The target is a DUF4314 domain-containing protein from bacteria, and the binder is an antibody Fv with a heavy and a light chain.

Target sequence: MNEWERLHQQAKRYQTEYPPGTRIMLLSTGRDPNPVEDQTRGTVKVVDDIGTLHCSFDNGRSLGVVPGEDSFRKLTEEELAEEQESGMTEDQGPVMGM

Starting design, heavy chain then light chain: VH: QVQLKQSDAELVKPGASVKISCKASGYSFTYVLIHWVKQKPEQGLDWIGYIYLEYGVTKYNEKFKDKVTLTADKSSSTASMHLNSLTSEDSAVYFCKRTHKDNFYWGQGTTLTVSS VL: DILMTQSHKFMSTSVGDRVSITCKASQDVFGFLAWYQQKPGRSPKVLIYSASFRYTGVPDRFTGSGSGTDFTLTISNVQSEDLTDYFCQQYLYLPLTFGVGTKLELK

Predicted structure:
């Protein structure tokens, strides 16, 4: 199997493993002059033909996560449950900063 | 530090072929997609396709697939765009560009004029 | 293909003014939106990426805002060198698509 076939098969696996809507946590970014902070959570929007995960992060940043350069993981079932619970609590009171 | 240097302007006759080159420097060749974009006056920008420089893997916008061939020479860090069967509709400025995460780099552009 | 629409091809302003240029995507691009400035005969210069993040070296008077499908580039305290072309680009989906541009002119 040549190196392109290996990359293409990996990209297909990632497209299945990280469908649109998948919640992830960014653990570290590689070489990026403006990195997203470690442990920032994000949502996968699309996995492209070379396996890059294009994510919208909760801090407002939109960034491609490159497997092999960046470290990340899916949120656990416990973390997903906590997100649903936090979304329903008064901790999400409006930010009135006006 | 990253630079994309394109070949000089071309004046060619209808029916000819042309090669426009884009040499990347200042960054690892193995981590980049080189995109190509066509700009006609008053018509905005059209994405032509990309090439993954390390492996020569390409993807084309369907509207350009029969017009354009993209190639790469890893040893010289150079991507090239070949345009065939030129007509006046191919007269434009052609840019190579590279985007890796939030790093946006454009070549200086290569003007192609197709004239009888 | 995602259509990027800039509703005004031309906008008139004066030096010192505040102007806002709009861009609408035909579907959500999830913040993968860049703004460019382009002077005649030059390559595009990125001003804003990720919808609202200023690129390195870009003056503070340039601000990007918006989300979903509606995006705005705002230029405060317009300078004479700002009287040129601006266009948006979504860079999430292929084919990459661009707005046709808005030319900022002296009133």
């Amino acid at each position: 199997m040549n190196e392109w076939e290996r990359l293409h098969q990996q990209a297909k696996r990632y497209q299945t493993e990280y469908p649109p809507g998948t919640r992830i946590m960014l653990l570290s970014t590689g070489r990026d002059p403006n990195p997203v902070e470690d442990q920032t959570r994000g949502t996968v929007k699309v996995v492209d033909d070379i396996g890059t995960l294009h994510c919208s992060f909760d801090n407002g940043r939109s960034l491609g996560v490159v497997p092999g350069e960046d470290s990340f993981r899916k949120l656990t079932e416990e973390e997903l449950a906590e997100e649903q619970e936090s979304g329903m609590t008064e901790d999400q009171g409006p930010v009135m900063g006006m | 530090q990253v630079q994309l240097k394109q070949s000089d302007a071309e004046l060619v006759k209808p029916g000819a072929s042309v090669k426009i080159s884009c040499k990347a420097s200042g960054y690892s060749f193995t981590y980049v997609l080189i995109h190509w974009v066509k700009q006609k006056p008053e018509q905005g920008l059209d994405w032509i396709g990309y090439i993954y420089l390390e492996y020569g893997v390409t993807k084309y916008n369907e509207k350009f697939k029969d017009k354009v061939t993209l190639t790469a020479d890893k040893s010289s860090s150079t991507a090239s765009m070949h345009l065939n069967s030129l007509t006046s509709e191919d007269s434009a400025v052609y840019f190579c560009k590279r985007t890796h995460k939030d790093n946006f780099y454009w070549g200086q552009g290569t003007t192609l004029t197709v004239s009888s | 293909d995602i259509l990027m629409t800039q509703s005004h091809k031309f906008m008139s302003t004066s030096v010192g003014d505040r102007v806002s240029i709009t861009c609408k995507a035909s579907q959500d691009v999830f913040g993968f939106l860049a703004w460019y400035q382009q002077k005649p005969g030059r390559s595009p210069k990125v001003l804003i990426y990720s919808a609202s993040f200023r690129y390195t070296g870009v003056p503070d008077r340039f601000t990007g805002s918006g989300s979903g499908t509606d995006f705005t580039l705002t230029i405060s305290n317009v300078q004479s060198e700002d009287l040129t072309d601006y266009f948006c680009q979504q860079y999430l989906y292929l084919p990459l698509t661009f707005g046709v541009g808005t030319k900022l002119e002296l009133k």

Everything reported here about binding, from the structures to the outcomes, is computed and has not been measured at the bench. Residues are numbered sequentially along each chain, not by an antibody scheme.

The first design combines two mutations, heavy-chain Lys59 to Leu and light-chain Tyr91 to His, and is predicted to strongly destabilize the complex relative to the starting design. Lys59, in CDR-H2, forms a salt bridge with target Asp49, while Tyr91, in CDR-L3, only grazes target Ser62. The model no longer places either new side chain reliably against the target. A likely contributor is that Leu carries no charge to pair with Asp49. The starting design remains the working design.

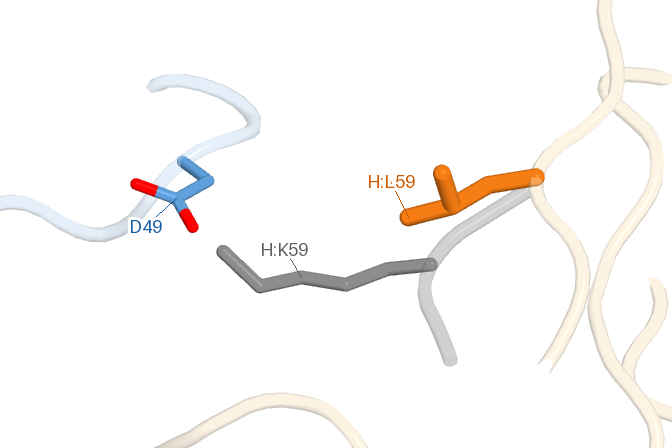
Heavy-chain Lys59 to Leu, old side chain in gray and new one in orange, with target Asp49 in blue. In every panel, a dashed line is a polar contact in that particular model; only those that persist from model to model count as bonds in the text.

The second design carries heavy-chain His100 to Phe and heavy-chain Asp102 to Phe, both in CDR-H3. It too is predicted to destabilize the complex by a wide margin. In the working design His100 hydrogen-bonds to target Glu69, and Asp102 forms a salt bridge with target Arg61 despite lying close to the like-charged target Asp32. With both changed, the loop has no dependable predicted position. Phe cannot replace the charge of Asp102, so losing the Arg61 pairing probably matters, though the two mutations are not separated. Neither is kept.

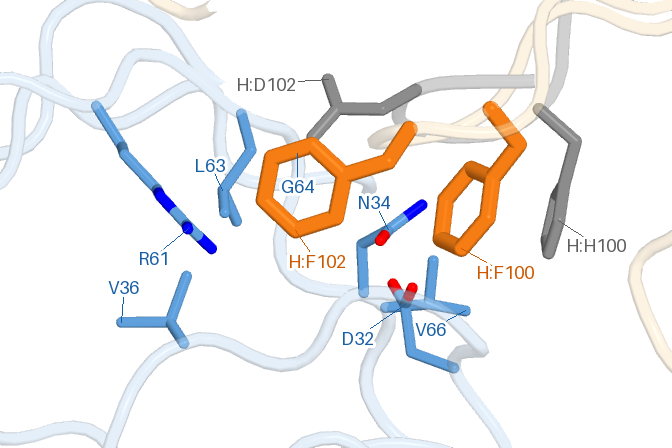
Heavy-chain His100 to Phe and Asp102 to Phe, with target Asp32, Asn34, Val36, Arg61, Leu63, Gly64 and Val66.

Next come light-chain Gly31 to Asp and light-chain Phe53 to Ile, a pair predicted to strongly destabilize the complex. Gly31, in CDR-L1, hydrogen-bonds through its backbone to target Ser62; Phe53, in CDR-L2, packs against target Arg61. The model cannot settle on a trustworthy arrangement for the mutated interface. One plausible reason is that Asp adds a charged side chain at a close contact where glycine has none. The working design is unchanged.

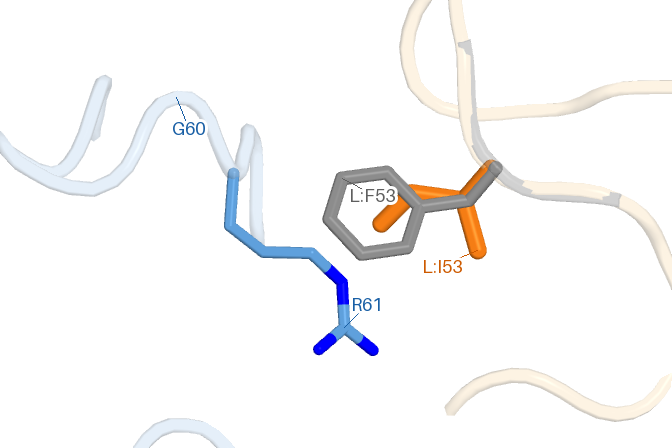
Light-chain Phe53 to Ile, with the variant laid onto the earlier design's pose, beside target Gly60 and Arg61.

Heavy-chain Lys101 to Asn is then tried with light-chain Ser50 to Arg, and the result is again predicted to destabilize the complex strongly. Lys101, in CDR-H3, is a hub of the working design: it forms salt bridges with target Glu69 and Asp70 and packs against target Asp32, Leu63 and Val66. Ser50, in CDR-L2, uses its side chain to hydrogen-bond to the backbone of target Ser62. None of this can be traced with confidence in the new design. Asn is shorter than Lys and uncharged, which probably costs the acidic pairings. Both mutations are dropped.

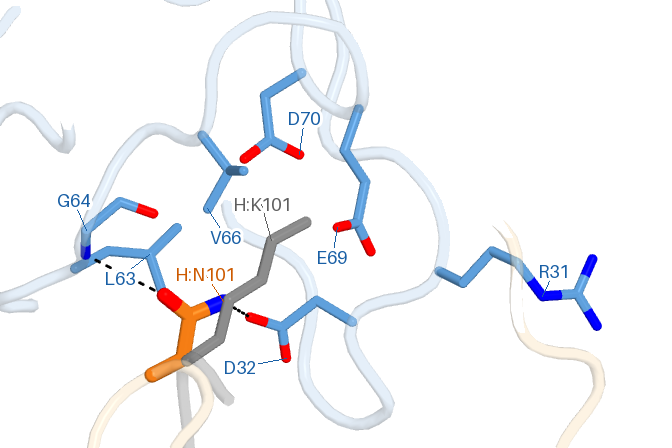
Heavy-chain Lys101 to Asn, with target Arg31, Asp32, Leu63, Gly64, Val66, Glu69 and Asp70.

The following design pairs heavy-chain Lys59 to Pro with light-chain Gly31 to Asp, and is predicted to be far less stable in complex than the working design. Lys59 starts from its salt bridge with target Asp49, and Gly31 from its backbone hydrogen bond to target Ser62. Neither replacement has a reliable predicted contact. Pro, like the Leu tried earlier at position 59, leaves Asp49 without a positive partner, which may account for part of the loss. The starting design still stands.

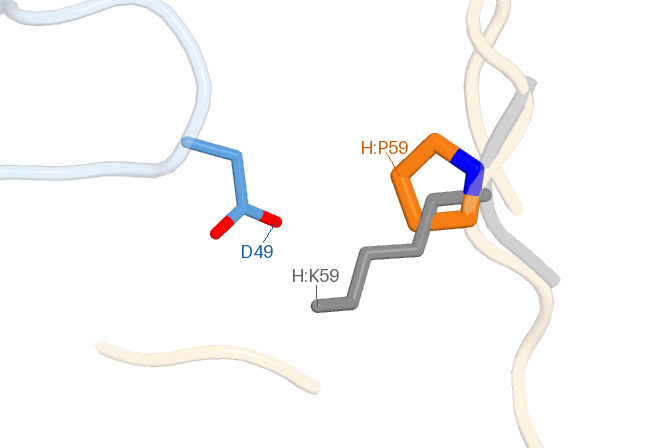
Heavy-chain Lys59 to Pro, with the variant laid onto the earlier design's pose, beside target Asp49.

Light-chain Ser50 to Arg returns, now with light-chain Tyr93 to Lys, and the complex is predicted to be strongly destabilized. Tyr93, in CDR-L3, has no steady contact with the target at this stage, whereas Ser50 holds the backbone of target Ser62. The predicted position of the mutated light chain is not dependable. Arg is much larger than Ser, so it may not fit where the small side chain sits so close to the target. Neither mutation is carried forward.

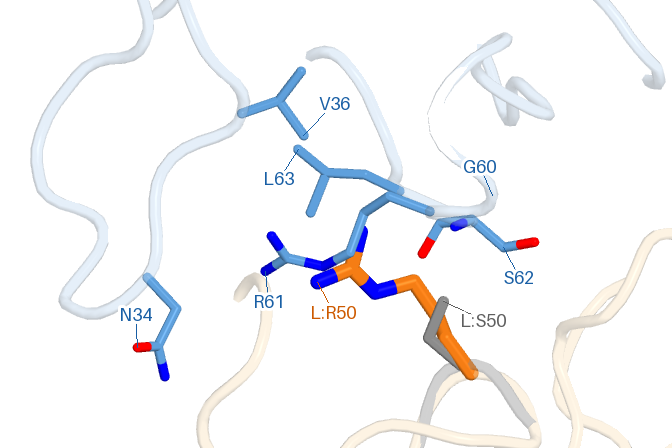
Light-chain Ser50 to Arg, with the variant laid onto the earlier design's pose, near target Asn34, Val36, Gly60, Arg61, Ser62 and Leu63.

With heavy-chain Tyr52 to Lys and light-chain Leu92 to Ala, the design is predicted to destabilize the complex, once more by a large amount. Tyr52, in CDR-H2, packs against target Leu7, and Leu92, in CDR-L3, packs against target Val46 and His54. No firm contacts can be assigned to the replacements. Both mutations reduce nonpolar surface next to the target, a reasonable but unproven explanation. The working design stays as it was.

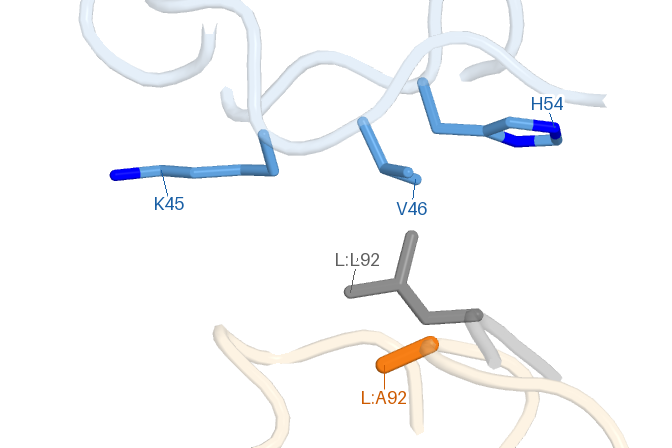
Light-chain Leu92 to Ala, with the variant laid onto the earlier design's pose, near target Lys45, Val46 and His54.

Heavy-chain Ser28 to Thr and heavy-chain Phe29 to Tyr, neighbors in CDR-H1, are predicted to stabilize the complex, and both enter the working design. Neither original residue has a steady contact with the target, and Thr28 gains none. Tyr29, however, packs against target Arg31 and hydrogen-bonds to target Glu69, while heavy-chain Lys101 gives up its packing against target Val66. The hydroxyl that distinguishes Tyr from Phe offers a polar group at this charged edge, which may explain the improvement.

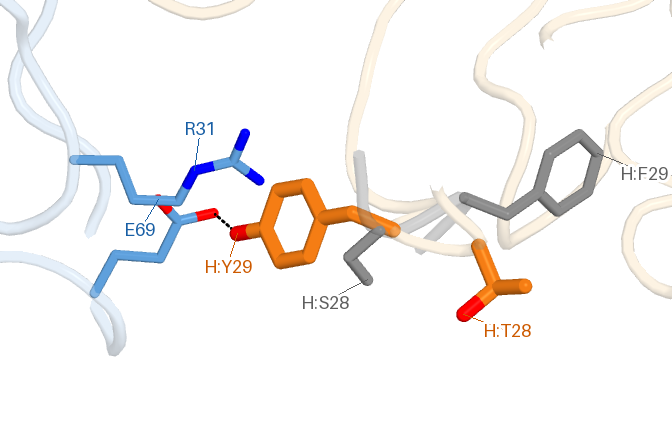
Heavy-chain Ser28 to Thr and Phe29 to Tyr, with the old binder laid onto the new pose, near target Arg31 and Glu69.

Heavy-chain Glu54 to Ile and heavy-chain Gly56 to Leu, both in CDR-H2, are tested on that background. Together they are predicted to stabilize the complex further, and they are kept. Neither position steadily touches the target before or after the change. The differences appear in CDR-H1: heavy-chain Tyr31 now packs against target Val66 and Gly68 and hydrogen-bonds to the backbone of Gly68, while Tyr29 loses its hydrogen bond to target Glu69. Any benefit from the mutations is therefore indirect, and the contacts do not show how it arises.

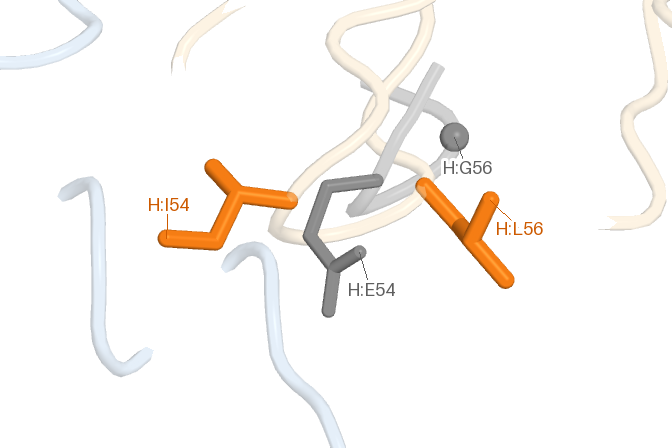
Heavy-chain Glu54 to Ile and Gly56 to Leu, with no target residue close enough to be drawn.

Heavy-chain Tyr31 to Gly and heavy-chain Tyr50 to Lys are tried next, and the pair is predicted to strongly destabilize the complex. Tyr31 packs against target Val66, Gly68 and Glu69 in the working design, and Gly31 reaches none of them. Tyr50, in CDR-H2, sits at the margin of target Asp49 and Ile50; Lys50 forms a salt bridge with Asp49, but heavy-chain Lys59 loses its own. The new charge thus seems to replace an existing pairing rather than add one, while the aromatic contact of Tyr31 disappears. The working design does not change.

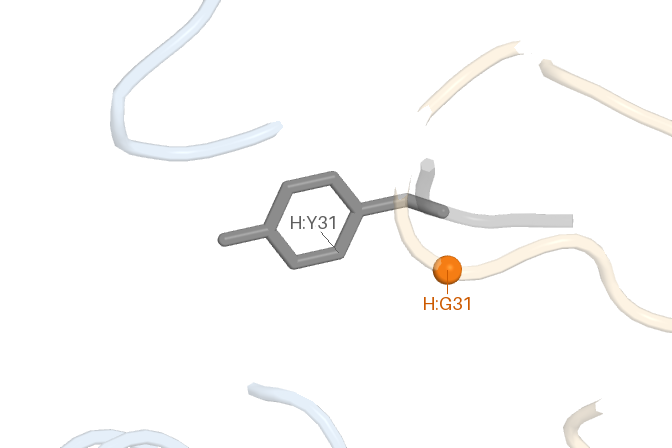
Heavy-chain Tyr31 to Gly, with the old binder laid onto the new pose and no target residue close enough to be drawn.

Another design joins heavy-chain Tyr50 to Ile with light-chain Phe53 to Trp; it is predicted to destabilize the complex strongly. Trp53 keeps the packing of Phe53 against target Gly60 and Arg61. Ile50 loses the faint contact Tyr50 had with target Asp49 and Ile50, and heavy-chain Lys59 gains packing against target Trp4. These changes are too small to explain so large a predicted loss, and the pair does not reveal which mutation is responsible. Both are set aside.

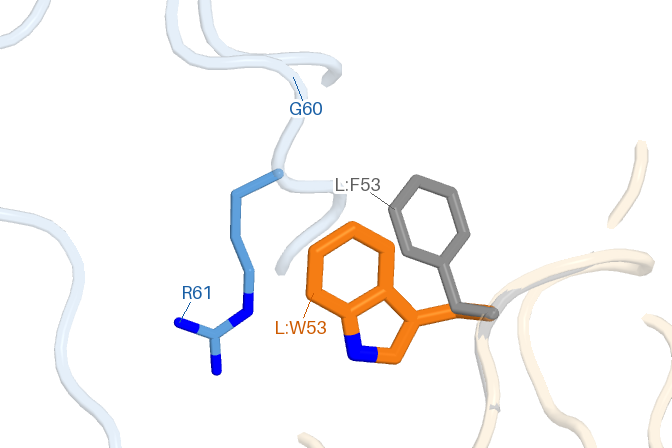
Light-chain Phe53 to Trp, with the old binder laid onto the new pose, near target Gly60 and Arg61.

Two CDR-H1 mutations follow, heavy-chain Tyr29 to Phe and heavy-chain Leu33 to Ile, and the complex is predicted to be far less stable with them. Tyr29 packs against target Arg31, and Leu33 makes slight contact with target Ile50. After mutation the model offers no secure placement for either residue. Tyr29 to Phe removes the polar hydroxyl acquired earlier, a possible factor, but the effect of Leu33 to Ile cannot be separated from it. The working design keeps Tyr29 and Leu33.

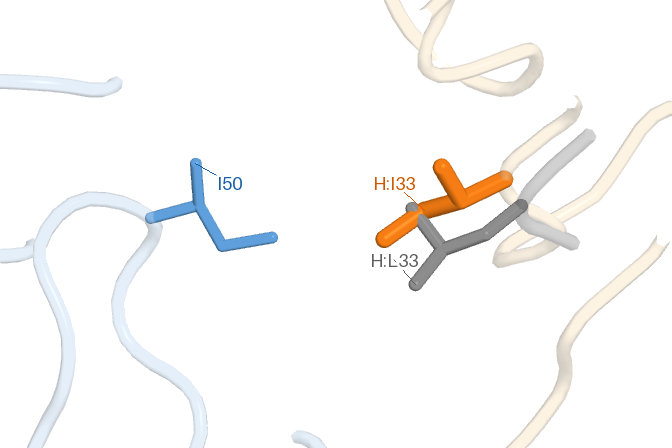
Heavy-chain Leu33 to Ile, with target Ile50.

Heavy-chain Tyr31 to Asn combined with light-chain Phe32 to Arg is likewise predicted to cause strong destabilization. Tyr31 brings its contacts with target Val66, Gly68 and Glu69; Phe32, in CDR-L1, packs against target His54, Cys55, Ser62 and Leu63. Their replacements have no well-defined predicted contacts. Both mutations exchange an aromatic ring for a polar or charged side chain, which probably suits these packed positions poorly. Neither is retained.

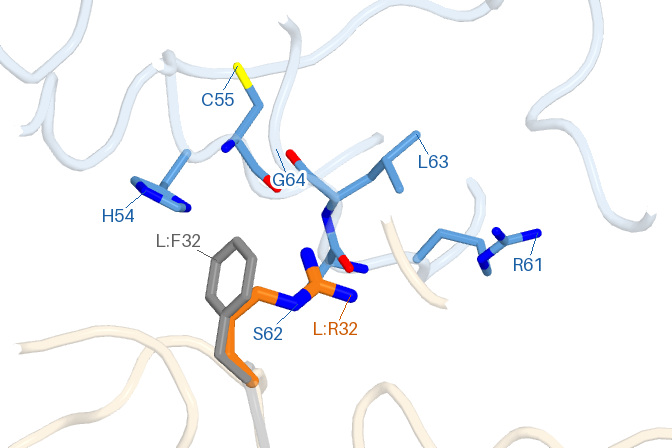
Light-chain Phe32 to Arg, with the variant laid onto the earlier design's pose, near target His54, Cys55, Arg61, Ser62, Leu63 and Gly64.

Heavy-chain Asp102 to Lys and light-chain Tyr49 to Val are introduced together, and they are predicted to destabilize the complex by a large margin. Both residues meet target Arg61 in the working design, Asp102 through a salt bridge and Tyr49, a framework residue, through packing. The mutated interface cannot be positioned with confidence. Lys102 would put a positive charge where a negative one pairs with Arg61, a likely source of repulsion. The working design is left alone.

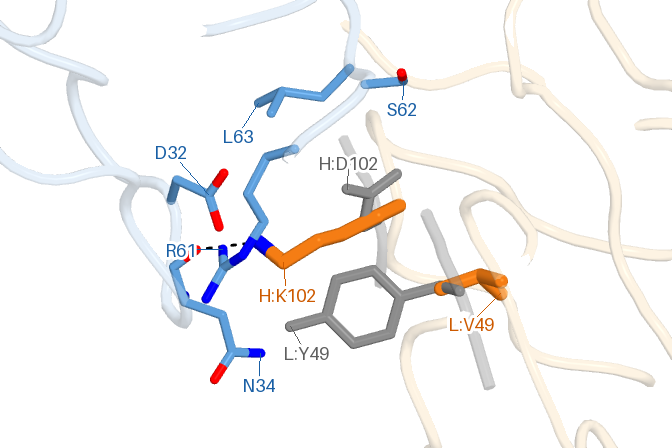
Heavy-chain Asp102 to Lys and light-chain Tyr49 to Val, with target Asp32, Asn34, Arg61, Ser62 and Leu63.

A gentler substitution at the same heavy-chain position, Asp102 to Glu, is paired with light-chain Tyr91 to Arg. This design is also predicted to strongly destabilize the complex. Glu102 packs against target Leu63 but loses the salt bridge with Arg61, so the right charge alone does not preserve the pairing; the longer side chain may be less well suited here. Heavy-chain Lys101 gains a salt bridge with target Asp32, yet Lys59 loses the one with Asp49, and light-chain Phe30 loses its backbone hydrogen bonds to target Ser56 and Ser62. Arg91 has no steady contact. Both mutations are discarded.

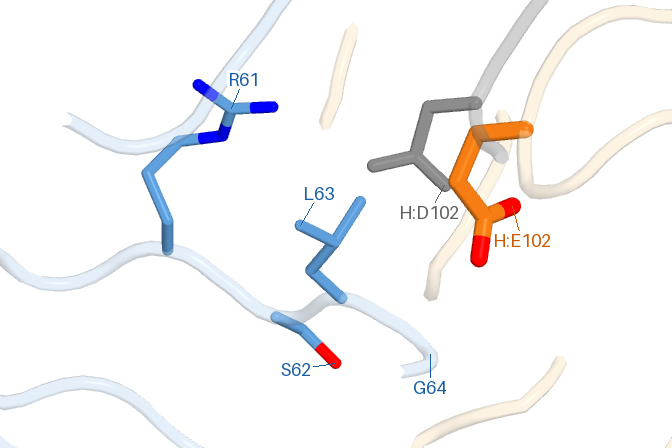
Heavy-chain Asp102 to Glu, with target Arg61, Ser62, Leu63 and Gly64.

Heavy-chain Leu33 to Phe and heavy-chain Tyr52 to Leu, in CDR-H1 and CDR-H2, are predicted to stabilize the complex, and both join the working design. Phe33 packs firmly against target Ile50, which Leu33 only brushed, whereas Leu52 has a weaker hold on target Leu7 and Ile50 than Tyr52 had. Elsewhere, light-chain Tyr49 gains a hydrogen bond to target Asn34 and light-chain Tyr93 packs against target Val46, while heavy-chain Tyr31 loses Gly68 and His100 loses its hydrogen bond to Glu69. The larger aromatic surface of Phe33 against Ile50 is a plausible source of the gain.

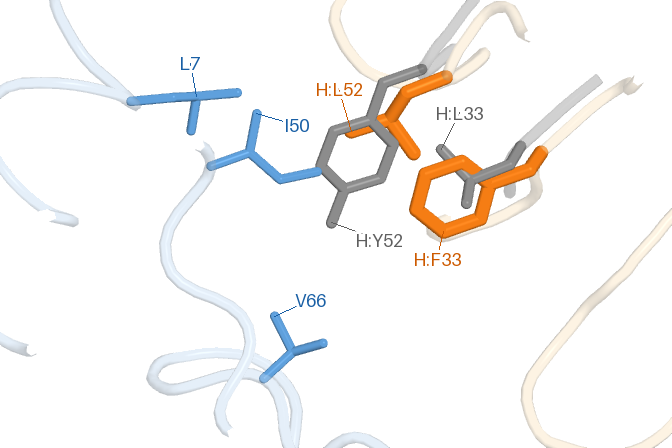
Heavy-chain Leu33 to Phe and Tyr52 to Leu, with target Leu7, Ile50 and Val66.

Heavy-chain Tyr31 to Trp and heavy-chain Tyr55 to Lys are then tested, and the design is predicted to destabilize the complex strongly. Trp31 still packs against target Val66 but loses Glu69. Lys55, in CDR-H2, forms a salt bridge with target Glu3, yet it also lies near the like-charged target Arg6, which may offset the benefit. Contacts are lost at a distance too: heavy-chain Val57 with target Leu7, heavy-chain Asn103 with Asp32, and light-chain Tyr49 with Asn34. The two mutations are not kept.

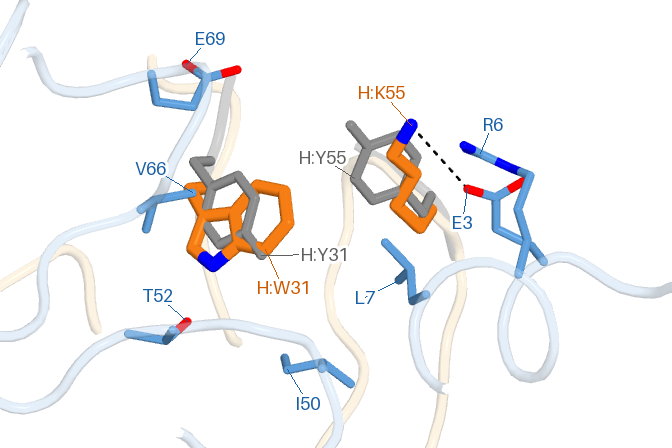
Heavy-chain Tyr31 to Trp and Tyr55 to Lys, with target Glu3, Arg6, Leu7, Ile50, Thr52, Val66 and Glu69.

The best design overall is therefore the one that adds Leu33 to Phe and Tyr52 to Leu to the four earlier heavy-chain mutations, Ser28 to Thr, Phe29 to Tyr, Glu54 to Ile and Gly56 to Leu. It is predicted to form a far more stable complex than the starting design.

Final design, heavy chain then light chain: VH: QVQLKQSDAELVKPGASVKISCKASGYTYTYVFIHWVKQKPEQGLDWIGYILLIYLVTKYNEKFKDKVTLTADKSSSTASMHLNSLTSEDSAVYFCKRTHKDNFYWGQGTTLTVSS VL: DILMTQSHKFMSTSVGDRVSITCKASQDVFGFLAWYQQKPGRSPKVLIYSASFRYTGVPDRFTGSGSGTDFTLTISNVQSEDLTDYFCQQYLYLPLTFGVGTKLELK

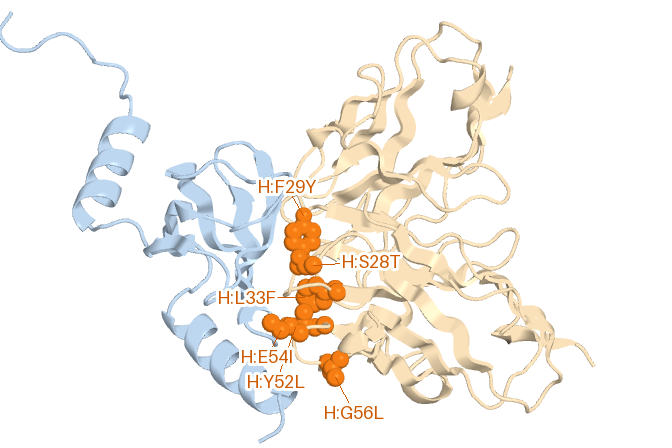
The whole final complex, with the target in pale blue, the binder in pale orange and the side chains that differ from the start as orange spheres.

For this target, the predictions favor a binder that combines well-placed charges with aromatic and nonpolar packing. On the heavy chain, they favor a positive residue at position 59 for target Asp49, Lys at 101 for the acidic patch around Asp70, and Asp at 102 for Arg61. Glu at 102 loses that last pairing in the model, so length appears to matter as well as charge. Tyr29 and Tyr31 suit the edge formed by target Arg31, Val66 and Glu69; Gly, Asn and Trp at position 31 all appear in unfavorable pairs. Phe33 is favored against Ile50, and Tyr55 and Val57 cover the target's Glu3, Trp4 and Leu7.

On the light chain, the predictions favor keeping Phe32 and Leu92 as nonpolar packing residues, Tyr49 near Asn34 and Arg61, and small residues at Gly31 and Ser50, close to Ser62. They advise against adding bulk or charge at those two small positions, reversing the charge opposite Arg61, or adding a positive charge that merely competes with Lys59 or approaches Arg6. Since every design changes two positions at once, these preferences remain inferences, and the separate contribution of each mutation is unresolved.